The starting design was a 68-residue minibinder modelled against a dinitrogenase iron-molybdenum cofactor biosynthesis domain-containing protein from Thermoprotei.

Target sequence: MSRYVRTLLPTYQPGGLKAKVYPHWRDSPTFTKVCLSKEGVRCVRSFKLASDELLVELIKREGVNYVIALSLSTRALELLTNLGVKVLTGKFSTVEEALRKFKEGKLFLLTLNKVRIGGLPLDP

Starting design: MRRKRLRIYRSNGNFIIIFTDGDRRYDYFAANEEALEATLRSIVREFRLTDRELERAERIMERALREQ

In silico complex, binder last:
């Protein structure tokens, strides 16, 4: 039984807790994985990825539970959802700020319905 | 031709981006202005927007940023 939650965030180089979260999920130069327990941060790792195929492999291998990002396409959201990964977003700049808000319950979950339906004006 | 279309909606400080390439529609979410700009740059690159298409896309984004 895992005692912690594994998060993945797109980040500017070199990654880590102090890194800014990169504004675009797919074009991110690095990804930062952070393992959290109720006692705090348990692991921090940074990855440099060359392709989307390597990202899916990383998510599976590292057991990622959550992606925390500032933008996402519906295609990427669908992919992550199919892998069992929950995608969270909100207001933050750095990894440590994002994780603080994660622990405080101040991030919100992106779902396919919210992106496609909720609040989108239709233009005839 | 006008086969590519872009719409940007602002809602509660977030942005919904709808890009159409012919009969294919691509939706994006962006949590702030920096994320919106990055999303637009990705669209320009992925779909190889012409200079004219880029100029129109930038004007659409600027309008969305001003509309509060």

The binder's third strand and the loop after it lay along a target strand, with binder D27, F29 and A31 forming backbone hydrogen bonds to target T74, L72 and L70, respectively. Alongside, the binder's first helix covered target P23 and H24 and formed salt bridges with target R26 and D27.

All structures and binding outcomes here were computed, not measured. Each candidate carried one or more binder replacements and was compared with the parent sequence, the best design up to that point.

## Candidate 1: N14W

Binder N14, on the second strand, only grazed target F108. With tryptophan there, the design was less likely to bind, by the model. The indole rested against target G90 and F108, so added contact brought no benefit, for reasons the contacts did not reveal.

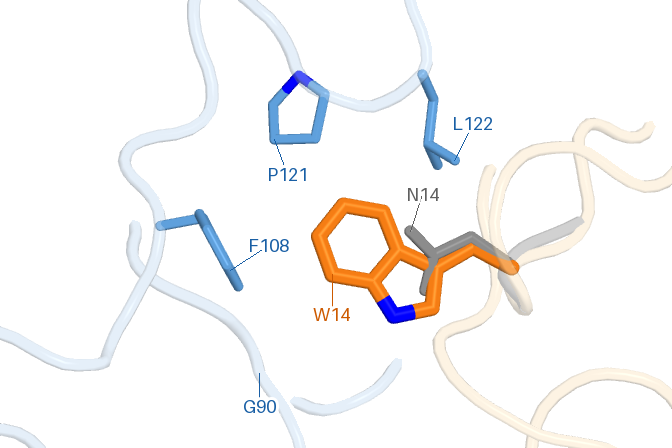
N14W near target G90, F108, P121 and L122, with the old side chain gray, the new one orange and target residues blue. Only one of the repeated predictions is pictured each time, with dashes for its possible hydrogen bonds; the text counts only contacts that most of the models share.

## Candidate 2: R7I

Isoleucine replaced binder R7, a first-strand residue with no persistent target contact. The calculation was essentially indifferent, and the parent sequence was retained. Isoleucine found no partner either, which probably explained why losing the charge mattered so little.

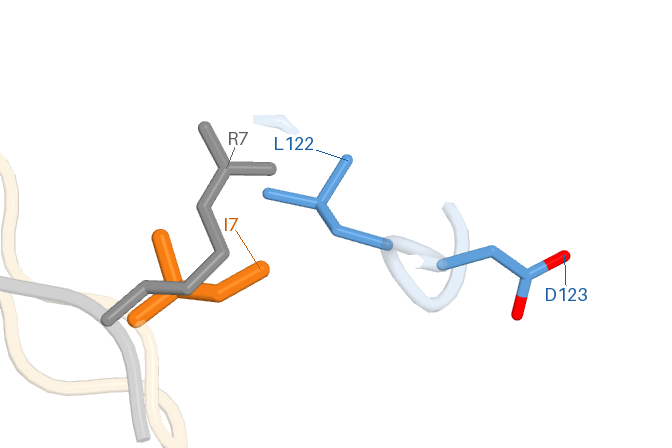
R7I beside target L122 and D123.

## Candidate 3: Y26K

On the binder's third strand, Y26 lay against target R75. Its replacement by lysine was disfavored by the calculation. The binder shifted, and the lysine sat near target R26. An aromatic ring can lie comfortably along an arginine, so trading that contact for repulsion between positive charges was a plausible cause.

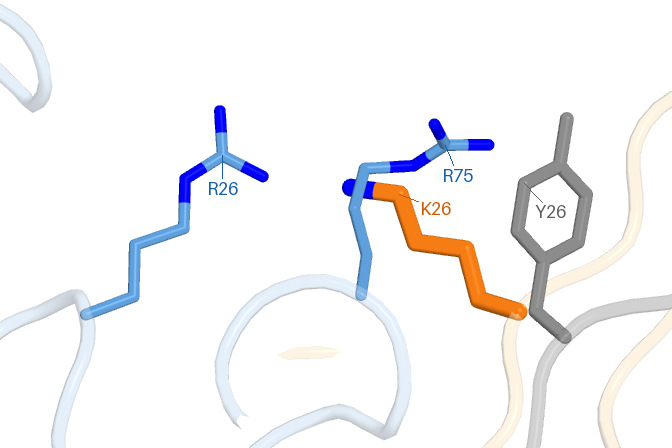
Y26K with target R26 and R75.

## Candidate 4: Y28L and R45M

Leucine replaced binder Y28, which touched target S73 from the third strand, and methionine replaced binder R45, the helix's salt-bridge partner for target D27. The model rated this candidate far less likely to bind. No reliable arrangement of the complex emerged. Loss of the ring, the charge pair or both could have been responsible.

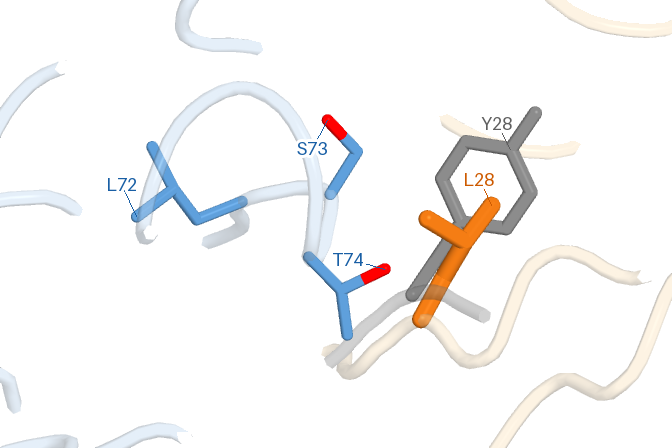
Y28L, laid onto the earlier design's pose, near target L72, S73 and T74.

## Candidate 5: F29Y

This replacement added a hydroxyl to binder F29, whose ring nestled among target T89, F108 and L110. The calculation strongly disfavored it. Tyrosine kept the backbone bond to target L72 and the contact with L110, but lost T89 and F108. This largely nonpolar site probably accommodated the extra polar group poorly, since burying a hydroxyl without a partner is costly.

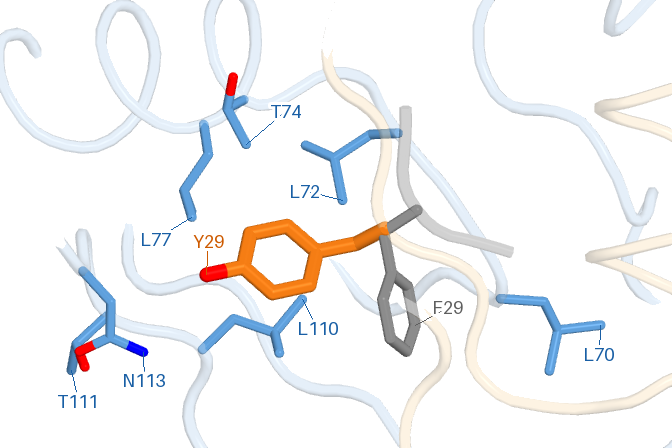
F29Y among target L70, L72, T74, L77 and L110.

## Candidate 6: A30I and E34A

Binder A30, which brushed target L70 and S71 from the third strand, became isoleucine, while binder E34, resting on target P23 from the helix, became alanine. Binding was much less likely, by the model, and the binder could not be placed with confidence. Crowding beside the paired strands and lost helix contact were both possible causes.

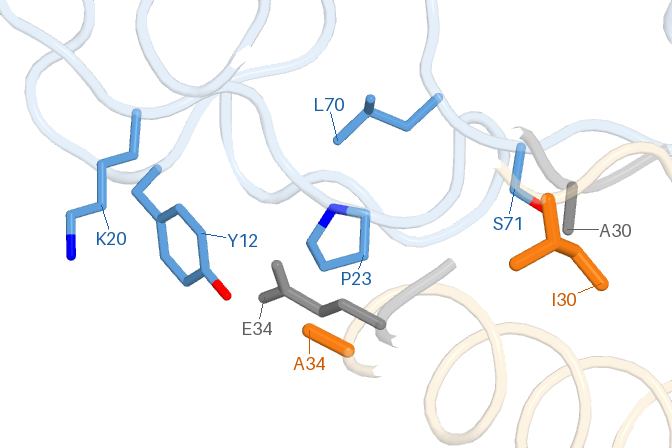
E34A and A30I with target Y12, K20, P23, L70 and S71.

## Candidate 7: A35V

In the binder's first helix, A35 pressed its methyl group against target L70. Valine at this position was heavily disfavored by the calculation. The model produced no dependable complex to inspect, but a branched side chain may have been too wide for the space, and valine also suits helices less well than alanine.

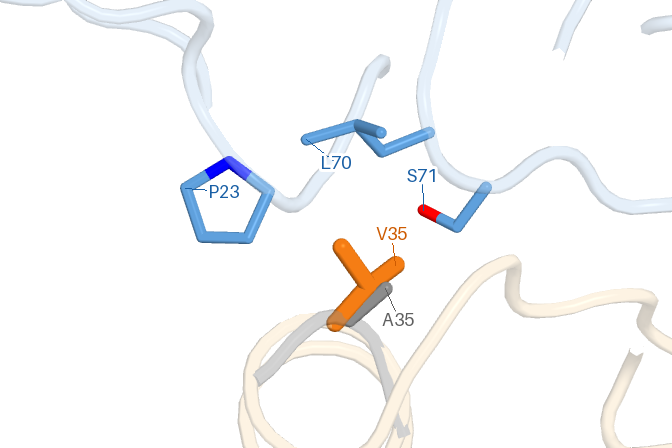
A35V, superimposed on the earlier design's pose, with target P23, L70 and S71.

## Candidate 8: A31L

Binder A31, in the loop between the third strand and the helix, met target L70 through both packing and a backbone hydrogen bond. Leucine made the design far less likely to bind, by the model, and left its placement uncertain. The larger side chain may have disturbed the close backbone approach at the end of the strand.

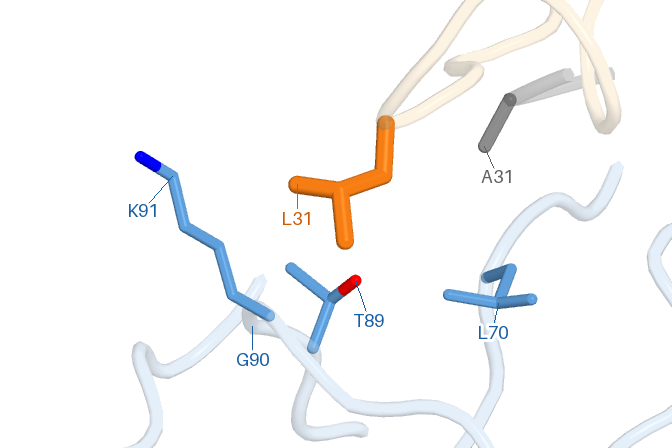
A31L near target L70, T89, G90 and K91.

## Candidate 9: N14I and A31P

Isoleucine replaced binder N14, at the fringe of target F108, and proline replaced binder A31, the backbone partner of target L70. The pair was strongly disfavored by the calculation, which found no trustworthy binding geometry. Proline lacks an amide hydrogen and restricts the backbone, so it could have disrupted the pairing, although its effect was not separated from that of N14I.

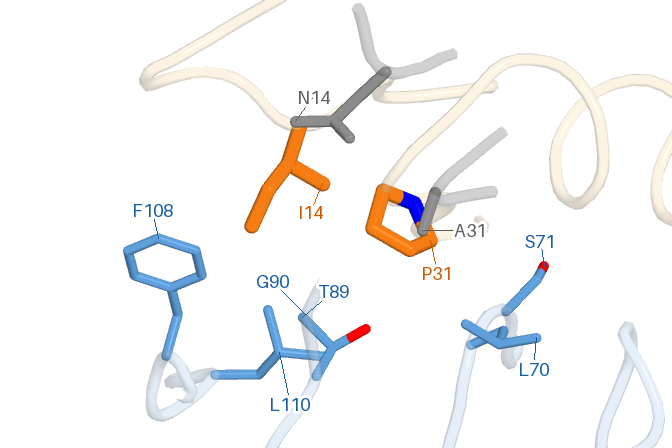
A31P and N14I with target L70, S71, G90, F108 and L110.

## Candidate 10: A31V and A38H

Here binder A31, against target L70, became valine, and binder A38, whose helical position faced target P23 and H24, became histidine. The model judged binding less likely.

Valine preserved the contacts with target L70 and reached G90, whereas histidine touched target P23 but not H24. Binder F29 and T39 gained hydrogen bonds to target S71. Extra bulk at either alanine site may have cost more than these bonds returned.

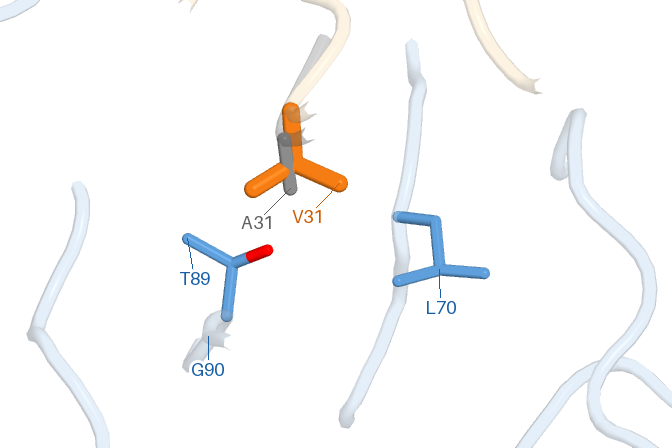
A31V beside target L70, T89 and G90.

## Candidate 11: I18A and E37R

Binder I18, on the second strand, was shortened to alanine, and binder E37, on the first helix, was reversed in charge to arginine. Neither original residue consistently touched the target. The calculation favored this candidate, which became the parent sequence. The new residues made no lasting contacts either, so the interface did not explain the gain, and neither replacement could be credited alone.

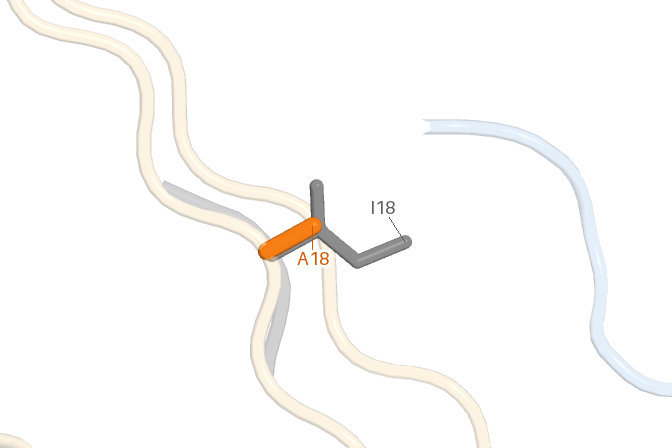
I18A, with no target residue near enough to be drawn.

## Candidate 12: E46D

Binder E46 formed a salt bridge from the first helix to target R26, and aspartate shortened it by a methylene group. The resulting design was more likely to bind, by the model, and E46D joined I18A and E37R in the parent sequence.

The salt bridge survived while the binder repositioned. Binder I16 gained contact with target G118, although binder R45 approached the like-charged target R26 and binder S42 lost a hydrogen bond to target D27. The shorter acid may have allowed a better overall fit despite those local costs.

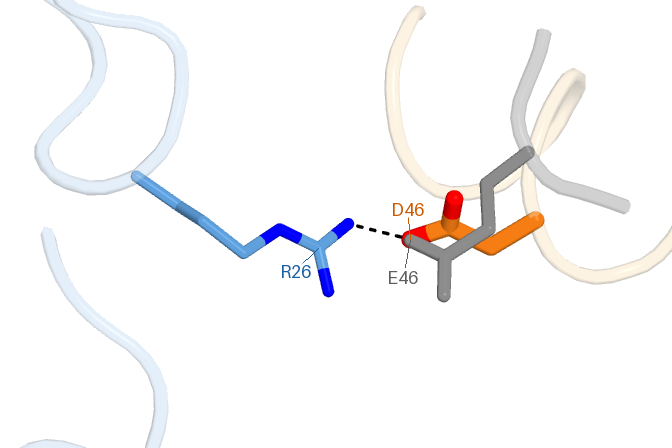
E46D with target R26.

## Candidate 13: R25S and F29I

Both replacements fell on the binder's third strand: serine for R25, which had no regular target partner, and isoleucine for F29, which lay among target T89, F108 and L110. The calculation disfavored them by a wide margin.

Serine stayed unengaged. Isoleucine kept the backbone bond to target L72, added one to S71 and touched T74 and L110, but not T89 or F108. The binder moved, its K4 and R5 reaching target L122 and G119, while its I16 left target G118 and its S42 lost the hydrogen bond to target H24. As with F29Y, losing phenylalanine's fit was the likely problem, though R25S could have contributed.

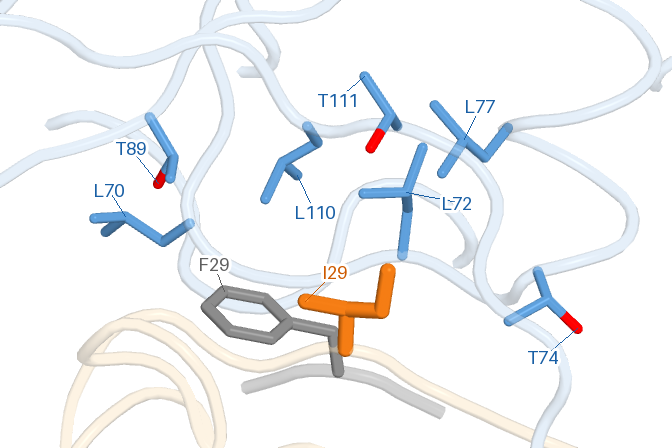
F29I among target L72, T74, T89 and L110.

## Candidate 14: I16L and R45F

Leucine replaced binder I16, which contacted target V115 and G118 from the second strand. Phenylalanine replaced binder R45, which paired with target D27 while lying near target R26. By the model, this design was less likely to bind.

Leucine touched target V115 and I117, but phenylalanine made no sustained contact. Losing the salt bridge may have outweighed any relief from repulsion, although the effect of I16L remained unresolved.

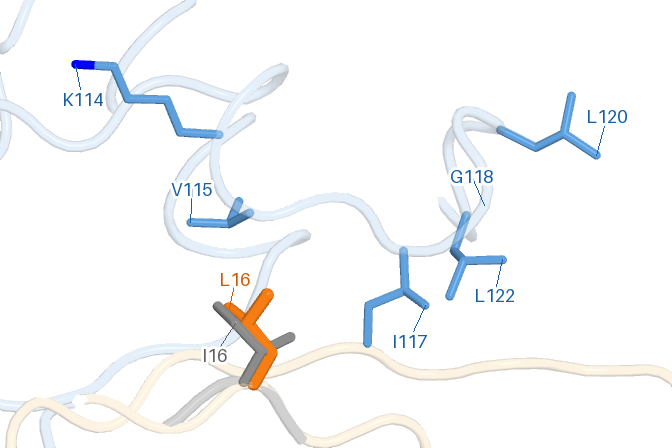
I16L near target K114, V115, I117 and G118.

## Candidate 15: R10L and A31E

Binder R10, a first-strand residue without a stable target contact, became leucine, and binder A31, bonded to target L70, became glutamate. The calculation sharply disfavored the combination and gave no convincing placement. Earlier results at binder position 31 made glutamate the likelier cause, without clearing R10L.

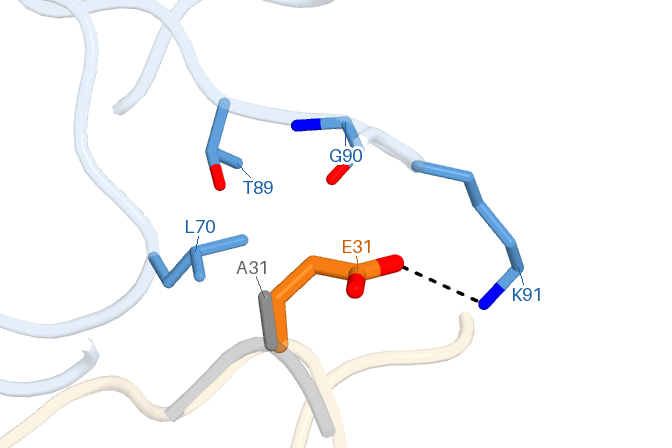
A31E with target L70, T89, G90 and K91.

## Candidate 16: A31R

Binder A31, the loop residue against target L70, was changed on its own to arginine. Binding became less likely, by the model.

Arginine retained the contacts with target L70, lay against G90 and F108, and hydrogen-bonded to the G90 backbone. The binder shifted, bringing its R25 onto target I117 and its I16 away from target G118. Accommodating a larger residue may again have compromised the fit, although size alone could not explain why leucine had been more damaging.

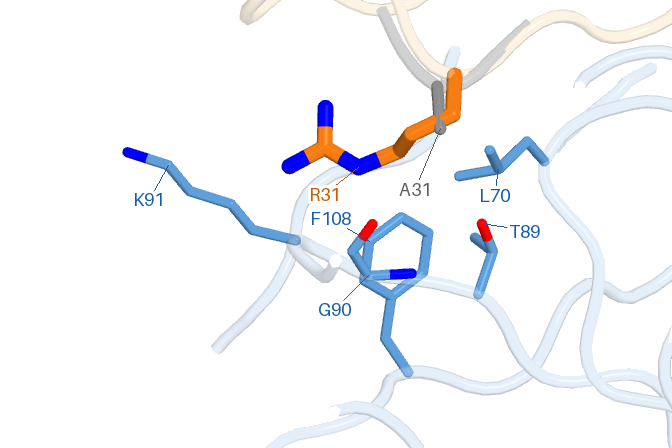
A31R near target L70, G90, K91 and F108.

## Candidate 17: I16Y

Tyrosine replaced binder I16, the second-strand residue touching target V115 and G118. This candidate was favored by the calculation and became the parent sequence.

The ring lay against target K114 and V115. Binder G13 and N14 gained hydrogen bonds to target K91, and binder D27 settled against target T74. Tyrosine's broad face probably suited the valine and the hydrocarbon stem of the lysine, and the new polar contacts may also have helped.

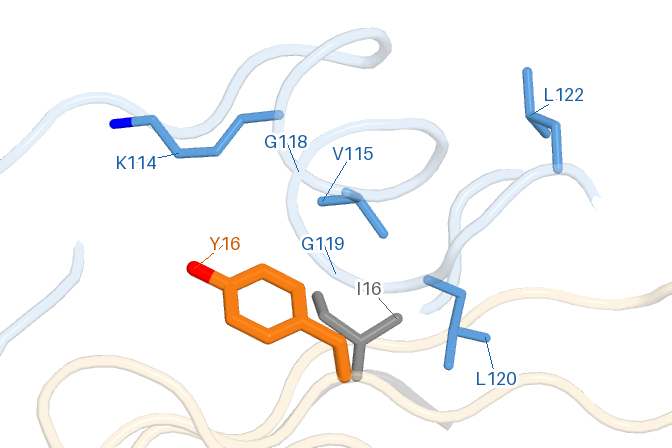
I16Y with target K114, V115, G118 and L120.

## The resulting design

The best design was candidate 17, carrying I16Y, I18A, E37R and E46D.

Final sequence: MRRKRLRIYRSNGNFYIAFTDGDRRYDYFAANEEALRATLRSIVRDFRLTDRELERAERIMERALREQ

It was far more likely to bind than the starting design, by the model, and its interface was predicted with confidence. The strand pairing persisted. Binder Y9 and A18 now touched target L120, binder R7 formed a salt bridge with target D123, and binder E34 hydrogen-bonded to target Y12. Binder Y26 and D46 were no longer among the steady contacts.

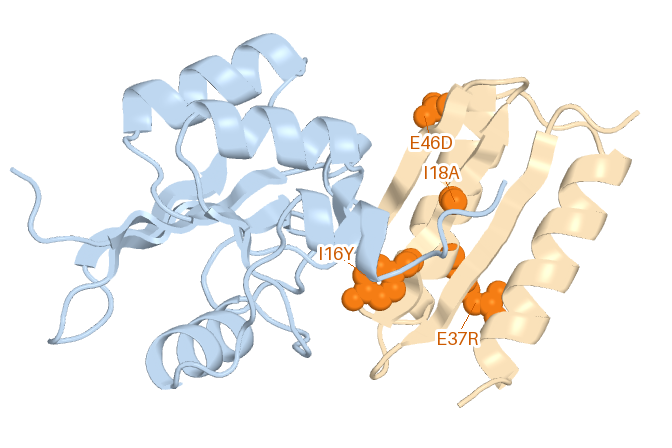
The whole final complex, with the target pale blue, the binder pale orange and side chains that differ from the start as orange spheres.

## What the predictions favored

The predictions favored a binder strand paired with target L70, L72 and T74, with phenylalanine at binder position 29 against target T89, F108 and L110. Alanine was preferred at binder positions 31 and 35, next to target L70. Tyrosine suited binder position 16, beside target K114 and V115, and aspartate was preferred to glutamate at binder position 46. Support for binder Y28, E34, A38 and the salt-bridging R45 came only from paired replacements, as did that for A18 and R37.

The changes to avoid in the binder, by these calculations, were larger residues at positions 31 and 35, a hydroxyl or probably an aliphatic side chain at 29, tryptophan at 14, and lysine at 26, near the target's arginines.